# Side-chain changes in a minibinder against ArsC

The binder covered a patch of the protein ArsC where a helix bearing an exposed phenylalanine lay beside loops rich in hydrophobic residues. Charged and polar side chains bordered this nonpolar center.

Target sequence: MVKVLFLCVHNSARSQMAEAFCKKYGEGKFVAESAGLEPGKLNPYVVRAMAEVGIDISKNATKSVFDFHNEGRTYNVVVTVCSKEAAERCPIFPGAPITLHWPFDDPSSFKGTDEEIMQKVRSVRDAIEQKVMEFVSQWPRVSE

Starting binder, a helical design of 64 residues: SPRQSTRDFLRLQAERIRDRDPEAFDRFMREMDDYIRDNPGMSDREVDRRLERMFLDFYREVLR

Structure prediction before any mutation:
Amino acid sequence: MVKVLFLCVHNSARSQMAEAFCKKYGEGKFVAESAGLEPGKLNPYVVRAMAEVGIDISKNATKSVFDFHNEGRTYNVVVTVCSKEAAERCPIFPGAPITLHWPFDDPSSFKGTDEEIMQKVRSVRDAIEQKVMEFVSQWPRVSE
Amino acid sequence: SPRQSTRDFLRLQAERIRDRDPEAFDRFMREMDDYIRDNPGMSDREVDRRLERMFLDFYREVLR
């Protein structure tokens, strides 16, 4: 099975969505995990957006890259999902033969009414879903 | 060693933002090294927790 780690800063939104989609579309082929540099609170808009597509992440923990490192975890693929603007703040997890960088907008930065935020979150959700589906279907060929 | 592995992992993260505040980076690295040297009898888990807190304080300060 191919072990994949998705990383963002807080593990509260984008990396959680990427993990969940990779578990769904990669079932039987991939083992997916996610972590962050400074684990935050699971984003309630993201939980809601994922529930709309039949995926319950409401009980997921936000997880620490430090704990994963200290536990000696290793991966075949490491994928960062931080925005381009936050790339230098994105955690590094060395040792994987393949490292990918998939920039997505940060849901914690979205402003507006409840519905305006949800529309932006759905757009990020759908973009991540498509990227994960592409990744799983093209493996072992990879593209940025 | 576990402590050296943790130190090296934290250095790798900190290097990403070193250029924003090189003096803060140097201070962080020195504080980690001093803590490891000064606490040889402390458990690896306790040391790791403290080093991680030092790193997060450094990170938040520089990226504020």

Binder helix 1 reached from target H69 and N70 across F66 to I92, P94 and E88. Binder helix 3 also met F66 and N70, along with target D67, L37, E38 and R89.

All structures and effects here were computed, with a predictive model rather than an experiment deciding each outcome. Every change was made in the binder, and each variant was compared with its parent, the best design up to that point.

## 1. F25Y

F25Y ranked about the same as the parent and was not kept. Position 25 sat in helix 2, where neither phenylalanine nor tyrosine made lasting contact with ArsC. The added hydroxyl apparently had no partner on the target.

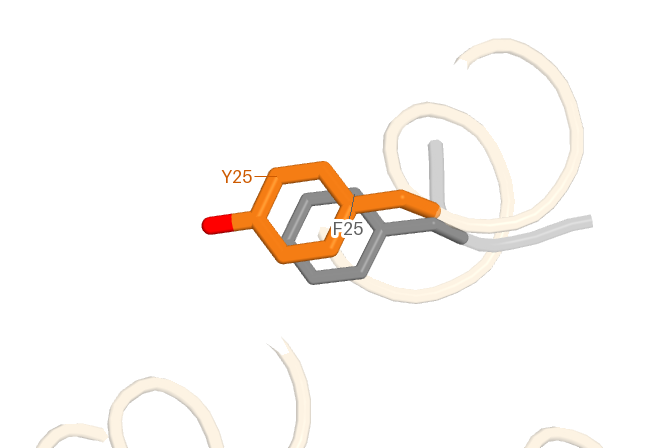
F25Y, with the old side chain in gray and the new in orange; target residues, blue in close-ups, are too distant to appear here. Only one of the repeated predictions is pictured each time, with dashes for its possible hydrogen bonds; the text follows the consensus of the predictions, so the two can differ.

## 2. E52K

E52K was predicted to bind worse and was dropped. In helix 3, E52 rested against target F66 and hydrogen-bonded to N70, although it lay near the like charge of target D67. Lysine still met F66 but lost the hydrogen bond, while binder D48 gained one to N70. Binder R49 also lost its salt bridge to D67, and binder L56 left F66. These losses probably outweighed any relief of charge repulsion.

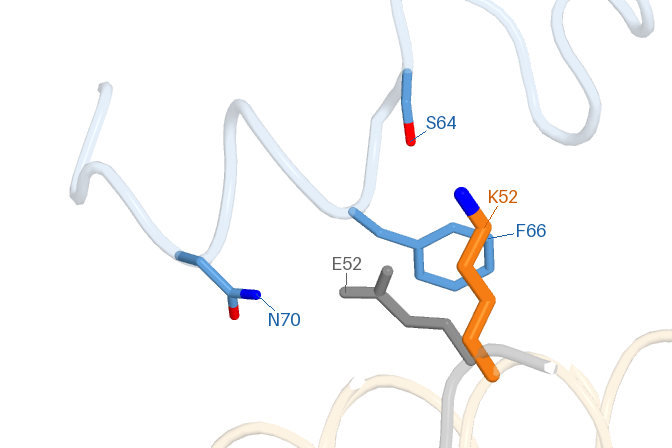
E52K beside target S64, F66 and N70.

## 3. L63V

L63V was computed to be neutral, so the parent stayed. Both side chains lay against target R89 from the end of helix 3, suggesting that a shorter nonpolar group was enough at this edge.

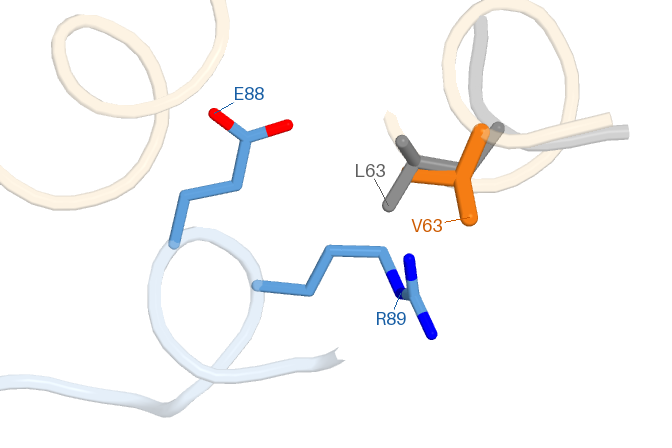
L63V with target E88 and R89.

## 4. R20K/E52L

R20K/E52L ranked worse and was set aside. In helix 1, lysine preserved the salt bridge from position 20 to target E88. Leucine at 52 stayed against target F66, but its side chain could not hydrogen-bond to N70. Binder R49 and L56 again lost their holds on target D67 and F66. The resemblance to E52K pointed to position 52, though neither change was tested alone.

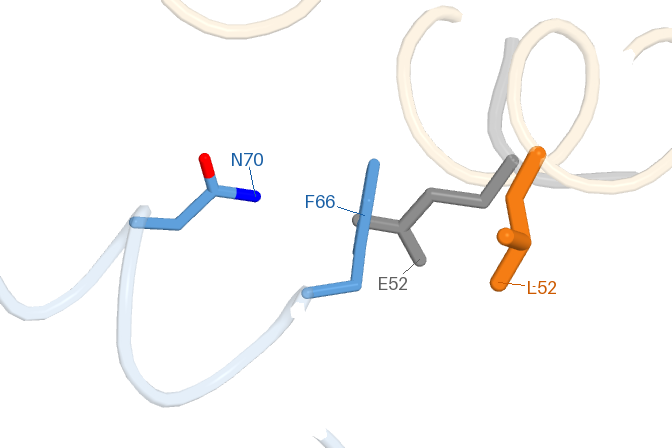
The E52L change near target F66 and N70.

## 5. R20H

R20H was expected neither to help nor to hurt, and arginine was retained. Histidine replaced the salt bridge to target E88 with a hydrogen bond, while binder Q13 lost its close fit against target I92. A full positive charge therefore seemed unnecessary at position 20.

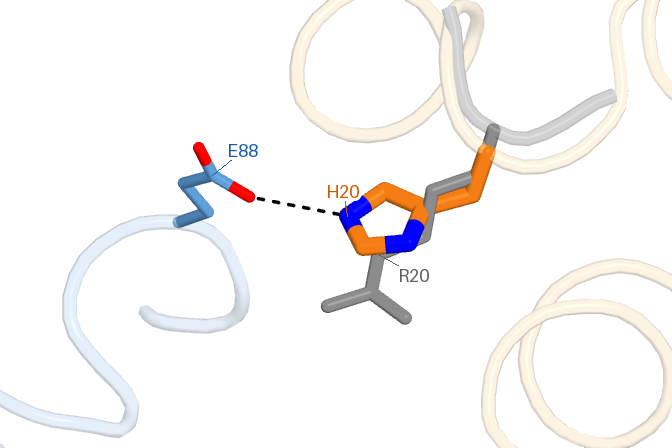
R20H and target E88.

## 6. I17Q/Y59R

I17Q/Y59R ranked far below the parent and was discarded. I17 in helix 1 had only grazed target E88, whereas Y59 in helix 3 had leaned on target L37 and R89. The variant could not be placed reliably on ArsC, leaving its contacts unknown. An arginine near R89 might have been repelled, but the effects of the two changes could not be separated.

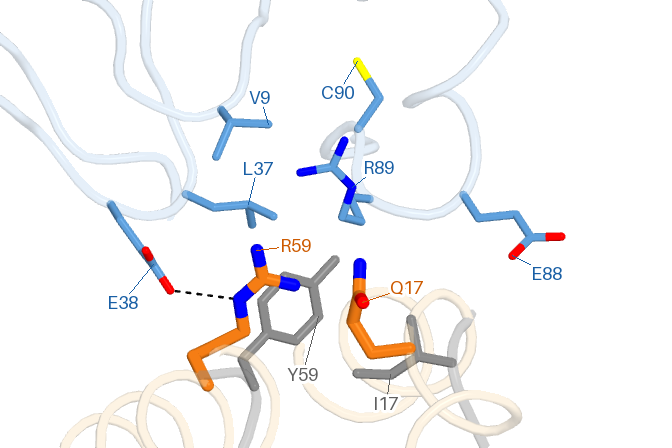
I17Q/Y59R among target V9, L37, E38, E88, R89 and C90.

## 7. L12F/Q13Y

L12F/Q13Y was computed to be strongly unfavorable, and neither helix 1 change was kept. F12 covered target I92 and P94 as leucine had. Y13 retained glutamine's contact with I92 and the hydrogen bond to its backbone, and also reached target L37, F66 and P91.

Elsewhere, binder S5 lost its backbone hydrogen bond to target H69, binder F9 left target F93, and binder R16 lost its bond to the target A87 backbone. The bulkier pair may have shifted the helix, gaining local contact at the expense of the overall fit.

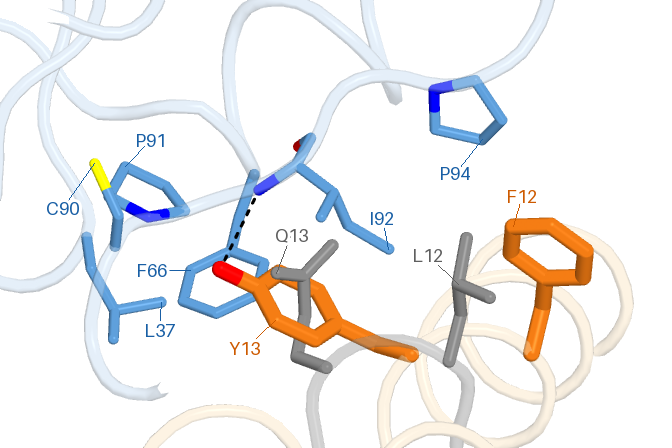
L12F/Q13Y with target L37, F66, C90, P91, I92 and P94.

## 8. Q13L/Y59A

Predicted binding was much worse for Q13L/Y59A, and the parent stood. No dependable arrangement of the complex emerged. Leucine lacked the amide with which Q13 had bonded to the target I92 backbone, and alanine removed the ring that had met target L37 and R89. Either loss, or both, could have been responsible.

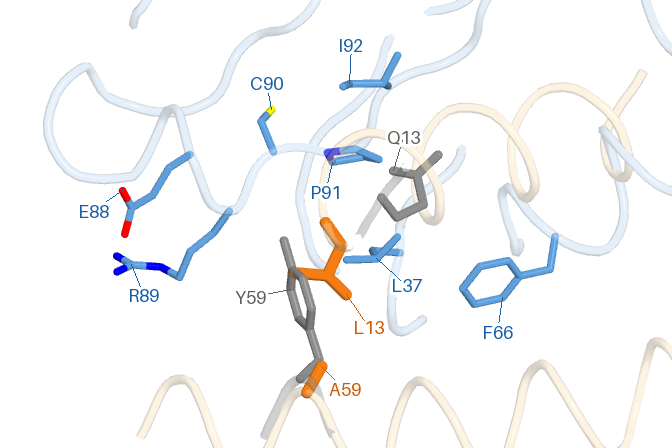
Q13L/Y59A laid onto the parent's pose, with target L37, F66, E88, R89, C90, P91 and I92.

## 9. R16Y

R16Y was expected to hurt greatly and was rejected. From helix 1, arginine had stretched along target E88 and I92 and hydrogen-bonded to the backbone of A87. Tyrosine still touched E88 and I92 but lost the bond, and binder L12 came away from target I92 and P94. A rigid ring probably could not match arginine's flexible reach to the backbone.

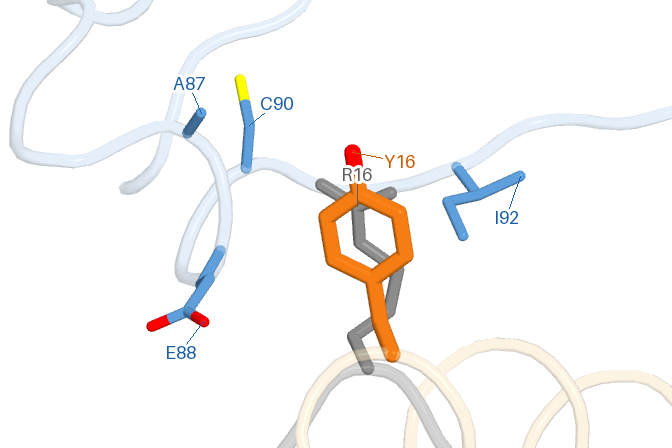
R16Y beside target A87, E88, C90 and I92.

## 10. L56F

L56F left the ranking essentially unchanged and was not carried forward. In helix 3, leucine had nestled against target E38 and F66. Phenylalanine kept both and added target L37, while binder I17 settled against target E88. The site seemed to have room for a ring, but the extra contact brought no evident benefit.

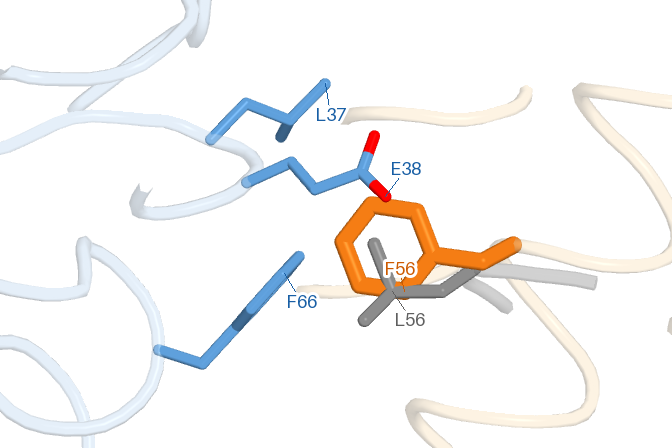
L56F with target L37, E38 and F66.

## 11. R20K/E52H

R20K/E52H was computed to be unfavorable, leaving the parent in place. K20 maintained the salt bridge to target E88. H52 touched target F66 without bonding to N70, and once more binder R49 parted from target D67 and binder L56 from F66. The same losses with lysine, leucine and histidine suggested that glutamate helped seat this stretch of helix 3, although a contribution from R20K remained possible.

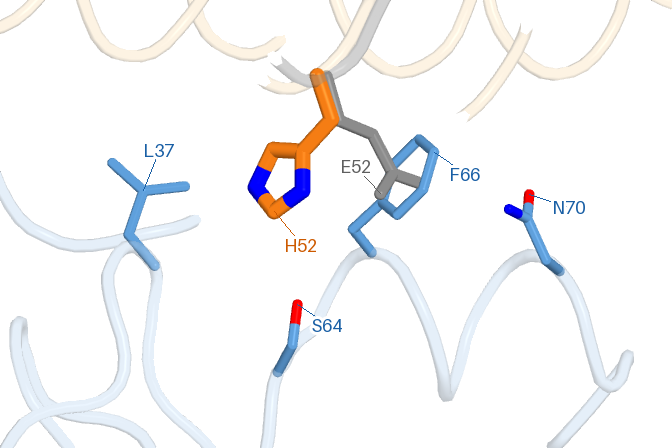
The E52H change among target L37, S64, F66 and N70.

## 12. R60P

R60P ranked worse and was not adopted. The arginine, late in helix 3, had formed a salt bridge with target E38, whereas proline made no persistent contact. Binder Q13 also fitted less closely against target I92. Because proline lacks the backbone NH used in helical hydrogen bonds, the cost may have reflected a weakened helix as well as the lost charge pair.

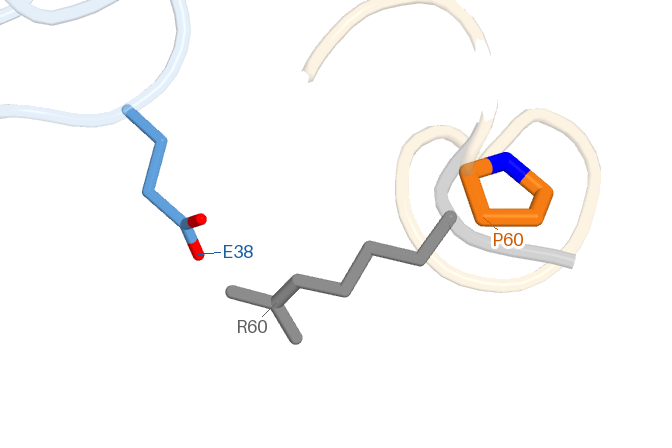
R60P and target E38.

## 13. F9N

F9N was predicted to bind far worse and was discarded. F9 had projected from helix 1 into a site formed by target V65, F66, H69, F93 and P94. With asparagine, the binder's placement became uncertain. A small polar amide was presumably a poor substitute for a ring filling this largely hydrophobic site.

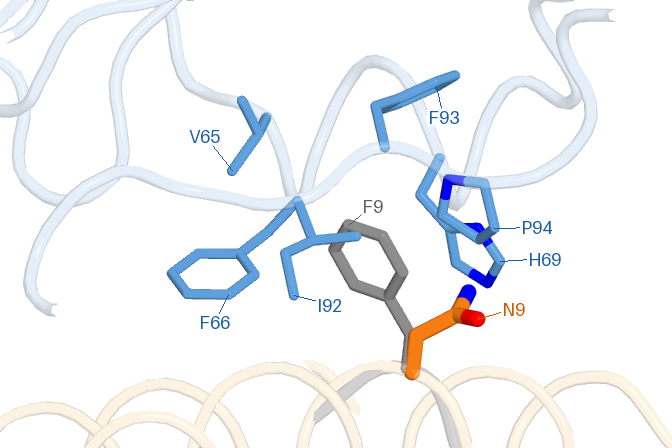
F9N superimposed on the parent's pose, with target V65, F66, H69, I92, F93 and P94.

## 14. Y59Q

Y59Q ranked better and became the parent. Where tyrosine had pressed against target L37 and R89, glutamine only brushed L37, E38, E88 and R89. Binder I17 and R20 gained close contact with E88, while binder E52 lost its bond to target N70 and binder L56 left target F66. Removing the ring may have let helix 1 settle nearer E88. The result also suggested that losing tyrosine was not by itself the problem in variants 6 and 8.

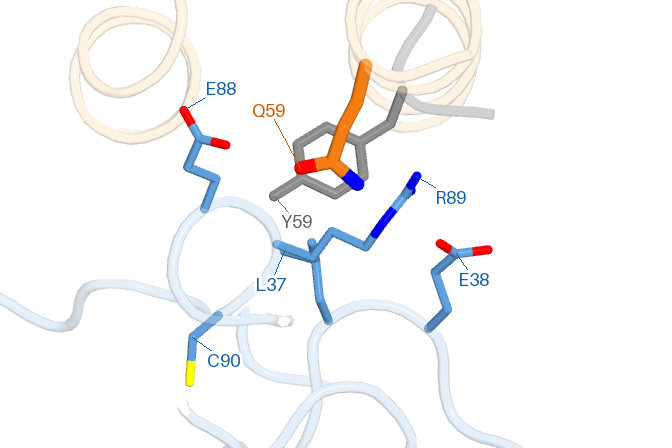
Y59Q with target L37, E38, E88, R89 and C90.

## 15. Q59N

Q59N was expected to help further and was carried forward. The shorter amide gave up most of glutamine's light contacts and just skimmed target L37. Binder Q13 now lay against L37, and binder R16 exchanged its hydrogen bond to the target A87 backbone for bonds to the backbone of E88 and R89. A compact, neutral polar residue at 59 seemed to act indirectly, leaving room for helix 1 to engage.

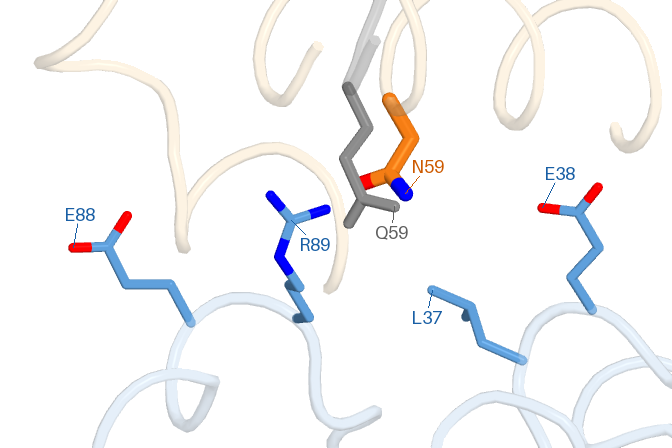
Q59N near target L37, E38, E88 and R89.

## 16. R20K/E52Y

R20K/E52Y was predicted to bind worse than the N59 parent and was dropped. K20 kept the salt bridge to target E88 and also lay along it. In this parent, E52 again bonded to target N70; tyrosine bonded instead to the target L37 backbone while staying on F66.

Binder T6 gained contact with F66 as binder F55 lost it, and binder R16 returned from the target backbone at E88 and R89 to A87. The ring may have displaced its neighbors, but R20K could not be excluded as a cause.

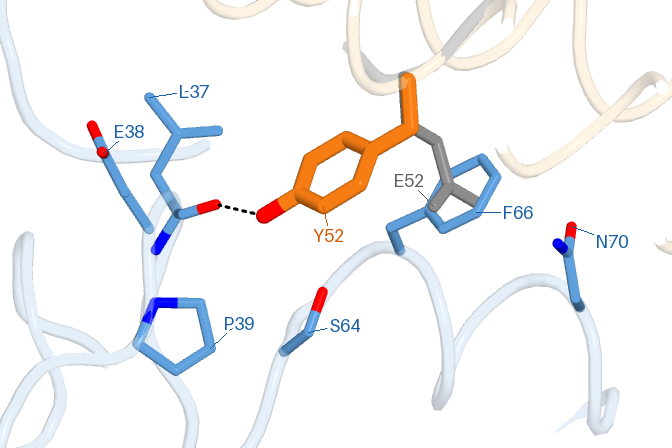
The E52Y change with target L37, E38, P39, S64, F66 and N70.

## 17. T6L/D48L

T6L/D48L was computed to be favorable, and both changes joined N59 in the parent. In helix 1, T6 had by now only faint contact with target H69 and N70, as did its replacement. In helix 3, L48 sat against N70, which aspartate had scarcely reached. Binder Q13 lost its contact with target L37.

Closer packing, less negative charge facing a target helix that carried D67, or leucine's greater preference for helices could each have contributed. Neither change was isolated, so the gain belonged to the pair.

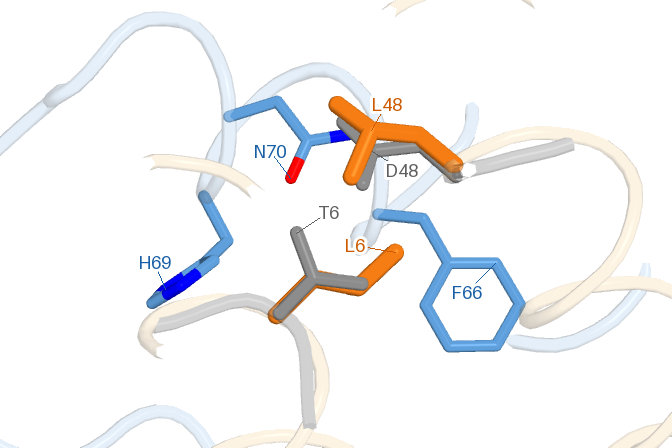
T6L/D48L beside target F66, H69 and N70.

## 18. F55I

F55I ranked worse, so phenylalanine stayed. Its ring had spanned target L37 and F66 from helix 3, whereas isoleucine reached only F66. Binder F9 traded target F93 for I92, and binder L56 lost the F66 contact it had in this parent. Binder Q13 gained contact with L37 and a hydrogen bond to the target C90 backbone, but these apparently did not make up for the ring's broad coverage.

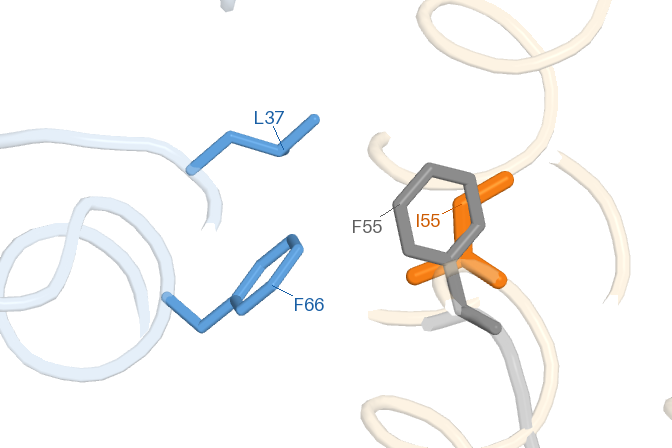
F55I with target L37 and F66.

## The final design

The best design was variant 17, which carried T6L/D48L/Y59N relative to the start. It ranked far better than the starting binder, and its interface was predicted with confidence.

Final sequence: SPRQSLRDFLRLQAERIRDRDPEAFDRFMREMDDYIRDNPGMSDREVLRRLERMFLDFNREVLR

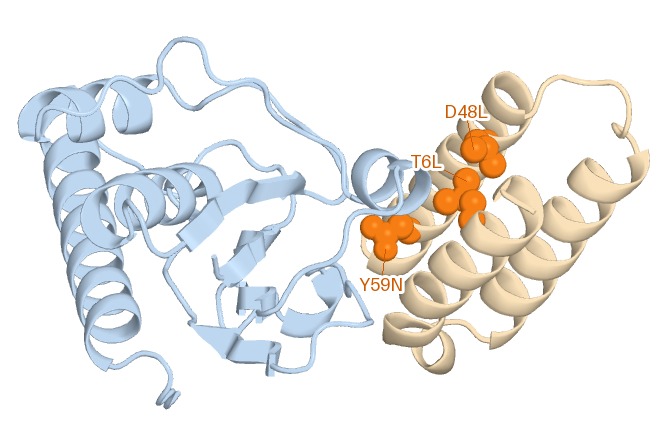
The whole final complex, with ArsC in pale blue, the binder in pale orange and the side chains of T6L/D48L/Y59N as orange spheres.

## What ArsC wanted from a binder

The predictions favored aromatic residues over the hydrophobic center: binder F9 in the site between target F66 and F93, and binder F55 across target L37 and F66. Binder leucines 10, 12 and 56 added nonpolar contact around them. Polar side chains engaged the target backbone, with binder Q13 bonding to I92 and binder R16 finally bonding to E88, R89 and C90.

At the rim, glutamate was preferred at binder position 52, on target F66 and N70, despite the nearby D67. Binder arginines 20, 49 and 60 paired with target E88, D67 and E38, respectively, though histidine was tolerated at 20. The predicted gains came from a small neutral amide at 59 and from leucines introduced together at 6 and 48.

The predictions argued against asparagine at 9, tyrosine at 16, paired aromatic rings at 12 and 13, isoleucine at 55 and proline at 60. They gave little support to adding bulk merely to touch more of ArsC, and at 59 they favored a side chain that made less contact while other binder residues made more.